# Side-chain changes at a nanobody interface with SecB

An arginine projects from a helix of the protein-export protein SecB of *Paramagnetospirillum magneticum*, placing a positive charge beside a patch of leucines and an exposed strand edge. Variants of a 125-residue nanobody were compared at this site. All structures and effects described here came from computational prediction, and none was measured.

Target sequence: MTDAQTPSEDLPQLQVNMQYIKDLSFEIPGAPHSFIEMQGKNPEIPIHVDVNVGNVGANAYEVVLHLKIEALLDGKALFILELAYAGVFTLNLPEEQIHPVLLIECPRLLFPFARNIVADMTRDGGLPPLLLQPLDFVELYRARAAEMNAQQGQA

Starting nanobody: AVQLQASGGGFVQPGGSLRLSCAASGFTSSLNMMGWFRQAPGKEREFVSAIWWIEDYEYYADSVKGRFTISRDNSKNTVYLQMNSLRAEDTATYYCAAGKYASLNPGREDKYDYWGQGTQVTVSS

Predicted structure:
Amino acid sequence: MTDAQTPSEDLPQLQVNMQYIKDLSFEIPGAPHSFIEMQGKNPEIPIHVDVNVGNVGANAYEVVLHLKIEALLDGKALFILELAYAGVFTLNLPEEQIHPVLLIECPRLLFPFARNIVADMTRDGGLPPLLLQPLDFVELYRARAAEMNAQQGQA
Amino acid sequence: AVQLQASGGGFVQPGGSLRLSCAASGFTSSLNMMGWFRQAPGKEREFVSAIWWIEDYEYYADSVKGRFTISRDNSKNTVYLQMNSLRAEDTATYYCAAGKYASLNPGREDKYDYWGQGTQVTVSS
Repeated sequence: MTDAQTPSEDLPQLQVNMQYIKDLSFEIPGAPHSFIEMQGKNPEIPIHVDVNVGNVGANAYEVVLHLKIEALLDGKALFILELAYAGVFTLNLPEEQIHPVLLIECPRLLFPFARNIVADMTRDGGLPPLLLQPLDFVELYRARAAEMNAQQGQA
Repeated sequence: AVQLQASGGGFVQPGGSLRLSCAASGFTSSLNMMGWFRQAPGKEREFVSAIWWIEDYEYYADSVKGRFTISRDNSKNTVYLQMNSLRAEDTATYYCAAGKYASLNPGREDKYDYWGQGTQVTVSS
């Protein structure tokens, strides 16, 4: 029988309880002609990233990594991929560390799986596989906080 | 479902103060973020402020930072917007909103699942 009285250092600070595709959509609006139009051209592929967090139980949180990828040629969408990839995490951390872990560490853990899904979907869609570069979630967190004038509330 | 009731609007002179309230009722245990938006006549609705339920992180639009303060009372499922040093350009209908998820992008309207009817704030001499 596991000793539930063991000090908190025996519990993981972060436990991944489950991971799943919450939502996925992929479309090539101009197929089949868009494949001809792309020949010899380099579309722009802007990537939009967002992270959403919801409490789902005592010390348990759902973290959703949102990716929207829209390949553009002359402003026209060649393909659109939207992915919401989620995980449920249990945190055993001091209160002041919960927010950064949910917004930095959790999406970092989810990203390799989301990256693979994006590559597989583009390949199966008849396109060269799109392999996303690693994202800097620390910089994303800091940039969003600065952009929105974020500050931690008082007790 | 969640219902939001905004109140506390009114008429005030420039430099004055008002405090808005937004009370949430219904299935409020699902909420993780609440925020305020405003819309002046002939303009698009714009973000004002938001607060996360987790650690009370507060977010402010540039135009209101240092003048407005958001806060909440969890026992009443209510958020407040204290508006100080009011200016004519703060005149608008103020809408409260609530989201099931706390978001890194609290300024986007599509991050909010529930919206109140709004309360009018008028700043004029």

Residues are numbered sequentially along each chain, without an antibody numbering scheme. Every mutation was in the binder, and each round built on the best design so far.

## CDR3 at the strand edge and CDR2 at the helices

Round 1 introduced L104Y in CDR3. Binder L104 had formed a backbone hydrogen bond with target V51 and rested against target V51, L103, L140 and R144. The change was predicted to hurt binding, and the starting design was kept. The variant could not be placed reliably, but a long ring with a polar tip plausibly suited this largely aliphatic pocket less well.

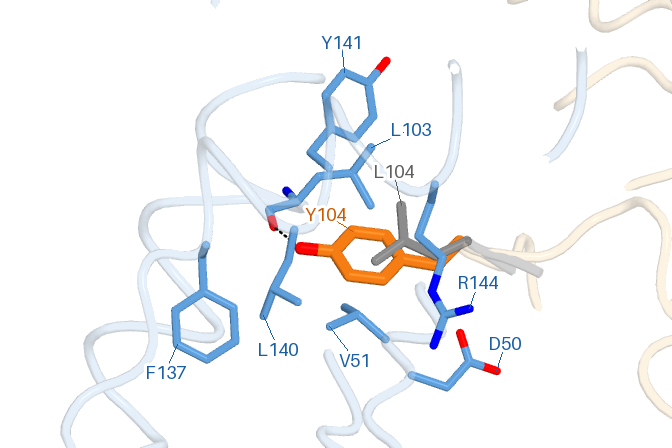
L104Y near target V51, L103, L140 and R144, with the old side chain gray, the new one orange and target residues blue. The close-ups each come from a single predicted structure, whose polar contacts are dashed; a bond that most other predictions lack is treated as absent in the text.

Round 2 tested Y101W/L104F, changing the same leucine along with binder Y101, which had hydrogen-bonded to target K22 and E62 while lying across N52, V53 and G54. Here the pair sharply lowered predicted binding and was dropped. No dependable structure emerged. Tryptophan lacks the tyrosine hydroxyl and phenylalanine may have crowded the pocket, so either could have contributed.

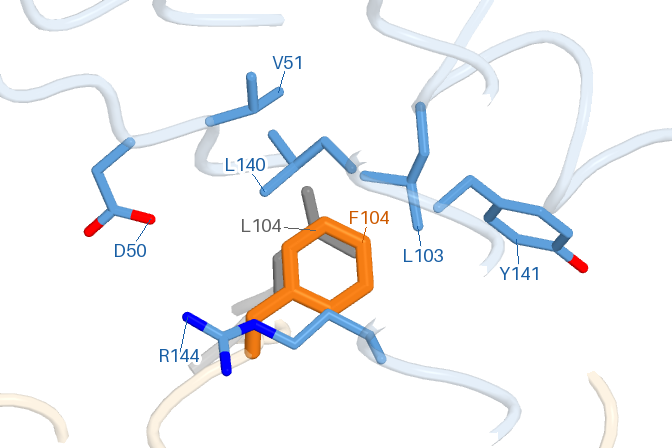
L104F beside target V51, L103, L140 and Y141.

Round 3 combined Y59L/K111Q. In CDR2, Y59 had touched target M148 and A150, while K111 in CDR3 had formed a salt bridge with target D50. Were these mutations adopted, the target would be expected to be held more weakly, so neither was kept. The new contacts were uncertain, although glutamine cannot supply the charge and leucine offers less surface than tyrosine.

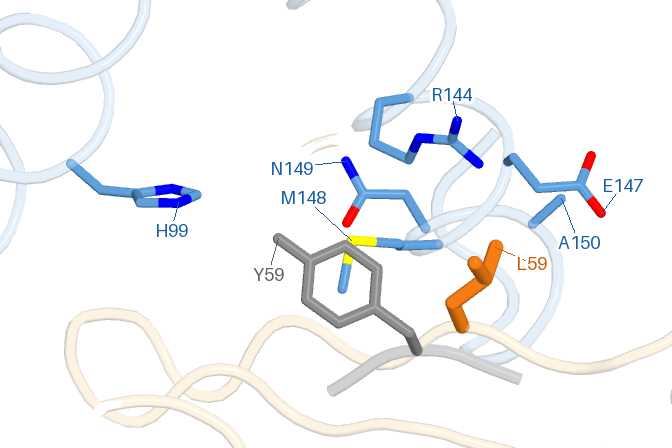
Y59L with target H99, M148 and A150.

Round 4 made N105R in CDR3, where the asparagine had lain against target D50 and R144 and hydrogen-bonded to both. Engineered into the best design so far, the mutation loosened modelled binding and was discarded. Its geometry was unresolved, but repulsion from target R144 may have outweighed any attraction to D50.

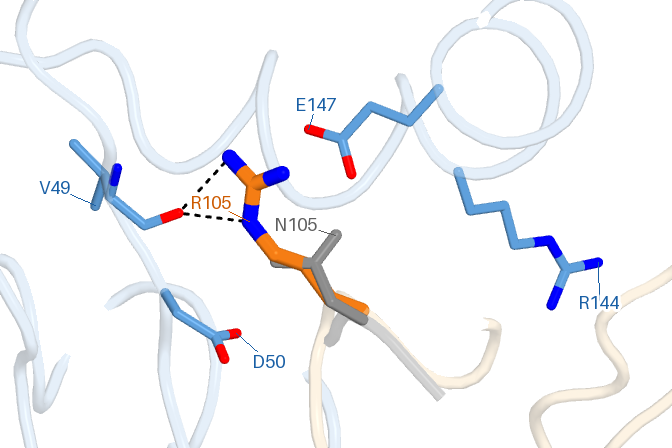
N105R near target V49, D50, R144 and E147.

Round 5 tried Y101R/L104M, replacing the tyrosine bonded to target K22 and E62 and the leucine lodged by target L103 and L140. Had this pair gone ahead, the starting design would have remained by far the better predicted binder, and so it was retained. No trustworthy arrangement was found. A positive charge near target K22 and a more flexible chain in the pocket were both possible costs.

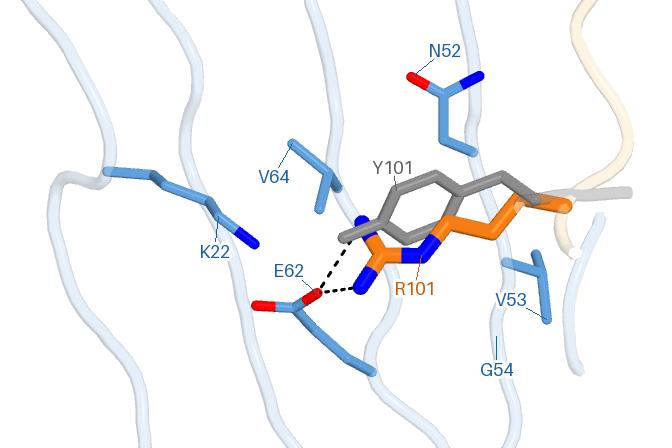
Y101R with target K22, N52, V53, G54 and E62.

Round 6 paired Y59F/N105I, altering the ring against target M148 and A150 and the amide bonded to target D50 and R144. Computed binding strength appeared far lower than for the best design so far, which stayed in place. Isoleucine cannot make the amide's hydrogen bonds, but without a reliable structure or single mutants, that loss could not be separated from removal of the tyrosine hydroxyl.

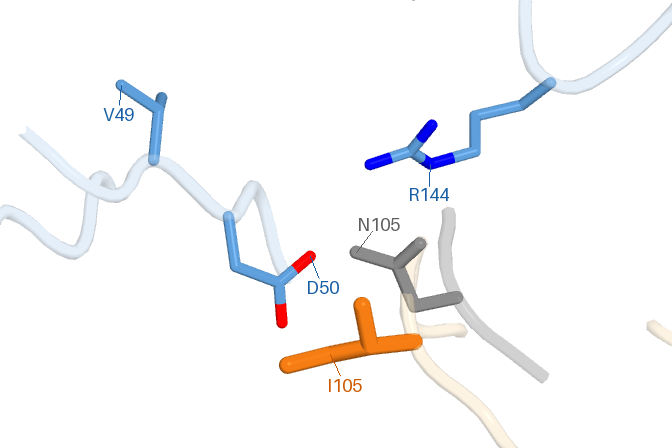
N105I beside target V49, D50 and R144.

## The leucine patch and its surroundings

Round 7 made L104I alone, at the position enclosed by target V51, L103, L140 and R144. The change was predicted to help binding greatly and was carried forward. Binder I104 preserved those contacts and the backbone bond to target V51, and it also reached target D50. Because leucine and isoleucine are the same size, the gain probably came from shape. Branching near the backbone may fit the pocket better and favor the extended conformation needed for strand pairing.

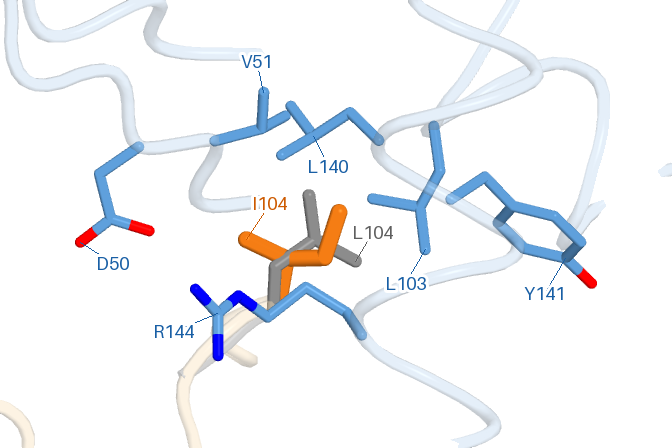
L104I among target D50, V51, L103, L140 and R144.

Round 8 tested Y59I, replacing the CDR2 ring that had leaned on target M148. Here the mutation lowered predicted binding steeply, and the tyrosine stayed. The variant had no well-defined position on the target. A short, branched side chain may have failed to cover the methionine as the ring did, consistent with the earlier result for the pair containing Y59L.

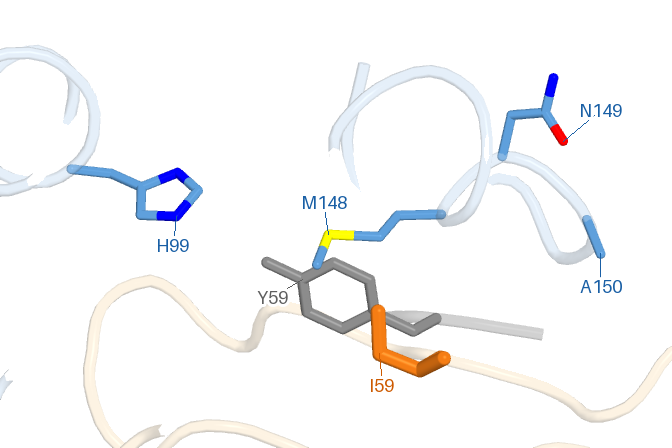
Y59I near target H99, M148, N149 and A150.

Round 9 introduced D56G/N105Y. Binder D56 in CDR2 had shared a backbone hydrogen bond with target G153, and binder N105 had bonded to target D50 and R144. With both adopted, the target was expected to be held more tightly, and this became the best design so far. Binder G56 made no consistent contact, whereas Y105 lay against target D50 and R144 and hydrogen-bonded to the backbone of V49.

The nanobody also shifted. Its W52 gained contact with target V53 and L102, its I54 left target Y61, and its E55 exchanged hydrogen bonds to the backbone of target I98 and H99 for bonding to Y61. Ring packing against the arginine and added flexibility in CDR2 were both plausible causes.

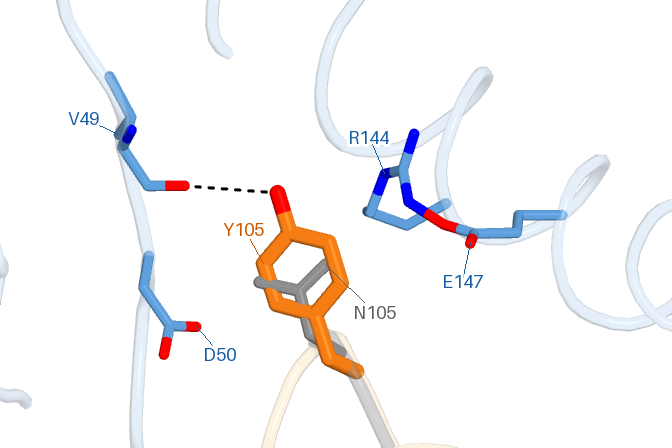
N105Y with target V49, D50, R144 and E147.

Round 10 made K111I, replacing the lysine paired with target D50. Built into the best design so far, the mutation greatly loosened modelled binding and was not retained. No firm contacts could be assigned. Loss of the salt bridge was the simplest inference, and it also fitted the earlier variant containing K111Q.

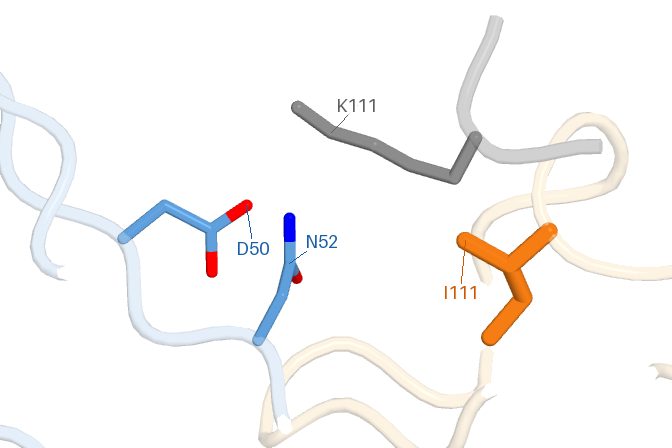
K111I beside target D50 and N52.

Round 11 removed hydroxyl groups through Y57F/Y105F. Binder Y57 in CDR2 had touched target H99, while Y105 had contacted target D50 and R144 and bonded to the V49 backbone. With this pair in place, the best design so far was outperformed as a predicted binder, and both mutations were carried forward. F57 met target I98 as well as H99, and F105 settled against target L140, R144 and E147.

Elsewhere, binder Y59 gained contact with target H99 and binder D62 engaged target N149, while binder E55 lost its bond to target Y61. The less polar rings may have seated better against the helices, although their separate contributions were unknown. The bond to target V49 appeared dispensable.

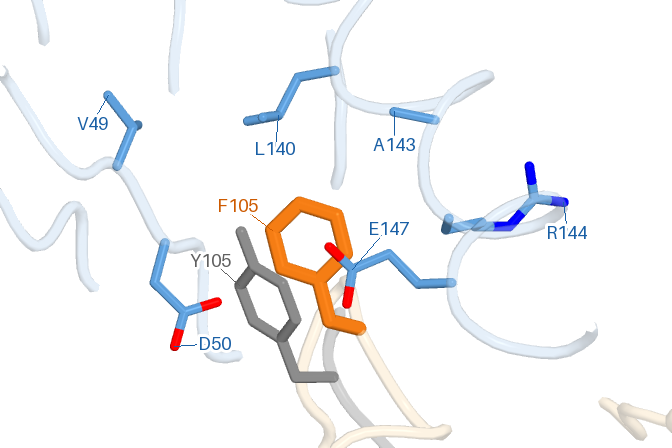
Y105F among target V49, D50, L140, R144 and E147.

## The strand face and neighboring contacts

Round 12 tested Y101T/F105P. Binder Y101 had covered target N52 through G54 and bonded to K22 and E62, while F105 had rested on target L140, R144 and E147. Predicted binding strength seemed much lower than for the best design so far, so both rings were kept. The complex was poorly defined. Threonine was probably too short to replace tyrosine, and proline may have distorted CDR3.

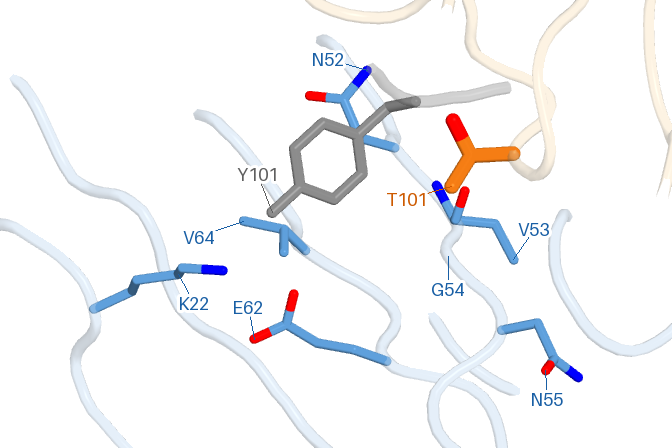
Y101T with target K22, N52, G54 and E62.

Round 13 combined N32T/F105Q. In CDR1, N32 had touched target G54 and bonded to the backbone of target N55, while F105 had lain along the helix bearing target R144. The changes were predicted to hurt binding severely and were set aside. Lacking a dependable structure, the loss could have reflected a disturbed CDR1 hydrogen bond, the missing aromatic surface, or both.

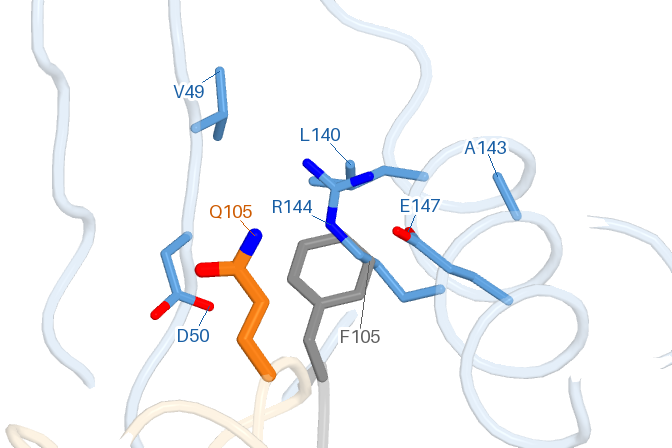
F105Q near target L140, A143, R144 and E147.

Round 14 made Y101F/A102T. Binder Y101 had hydrogen-bonded to target K22 and E62, and binder A102 had paired its backbone with target V53. Here the mutations greatly reduced computed binding and were not adopted. New contacts could not be established. Removal of the hydroxyl may have been costly, or threonine may have crowded the paired strands.

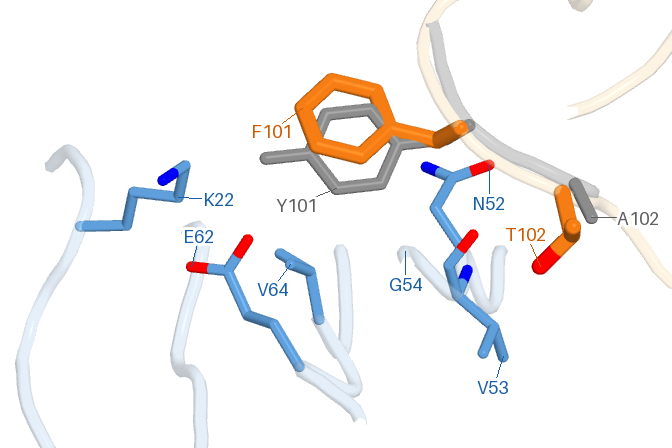
Y101F/A102T laid onto the earlier design's pose, with target K22, N52, V53 and E62.

Round 15 introduced W52H/A102W. In CDR2, W52 had spanned target V53, H99, L102 and L103, while binder A102 had bonded to the V53 backbone. Were the pair adopted, the target would be held far more weakly according to the prediction, so it was rejected. No reliable placement was obtained. Histidine offers less hydrophobic surface, and a tryptophan at the strand edge may not have fitted.

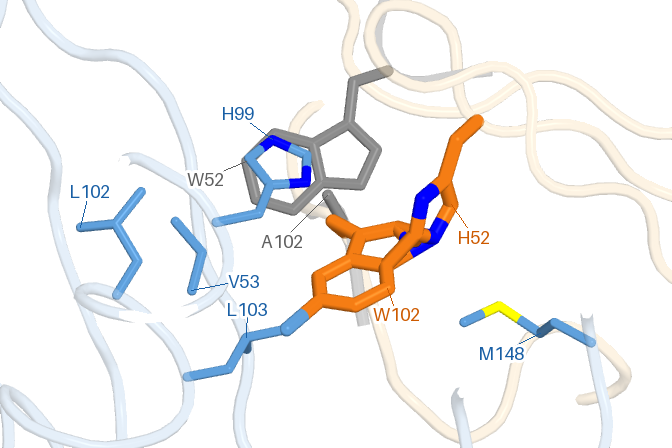
W52H/A102W near target V53, H99, L102 and L103.

Round 16 tested Y101E alone, replacing the ring that had lain across the target strand and bonded to target K22 and E62. Engineered into the best design so far, the mutation drastically loosened predicted binding and was discarded. Its contacts were uncertain. Repulsion from target E62 was possible, but every replacement tried here gave up tyrosine's combination of ring and hydroxyl, suggesting a shared cause.

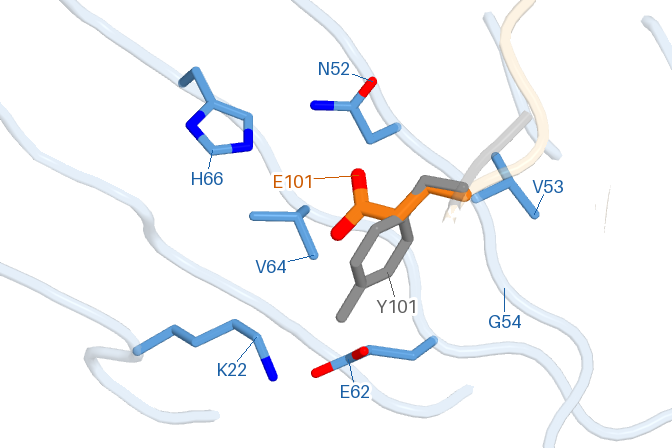
Y101E laid onto the earlier design's pose, with target K22, N52, E62 and V64.

## The interface as a whole

The best design overall came from round 11 and carried D56G/Y57F/L104I/N105F relative to the start. It was predicted to bind far better than the starting nanobody, and its interface was modelled with confidence.

Final nanobody: AVQLQASGGGFVQPGGSLRLSCAASGFTSSLNMMGWFRQAPGKEREFVSAIWWIEGFEYYADSVKGRFTISRDNSKNTVYLQMNSLRAEDTATYYCAAGKYASIFPGREDKYDYWGQGTQVTVSS

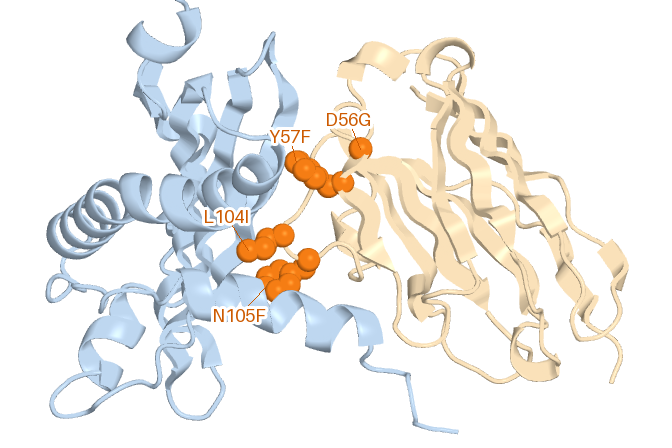
The whole final complex, with the target pale blue, the binder pale orange and side chains that differ from the start as orange spheres.

The predictions favored a CDR3 that paired with the target strand, joining the backbones of binder A102 and I104 to target V53 and V51. Single mutations gave the clearest side-chain preferences: isoleucine at binder position 104 for the pocket by target L103 and L140, tyrosine at 101 for target K22 and E62, lysine at 111 for target D50, and tyrosine at 59 against target M148. Evidence from paired mutations also supported phenylalanine at binder positions 57 and 105 against the helices, glycine at 56, and retention of N32, W52 and the small A102.

The predictions argued against an aromatic ring at binder position 104, a positive charge at 105 beside target R144, an aliphatic replacement at 59, and loss of either the charge at 111 or the tyrosine at 101. Overall, they favored closely fitted nonpolar side chains against the helices, with the polar anchors to the strands left intact.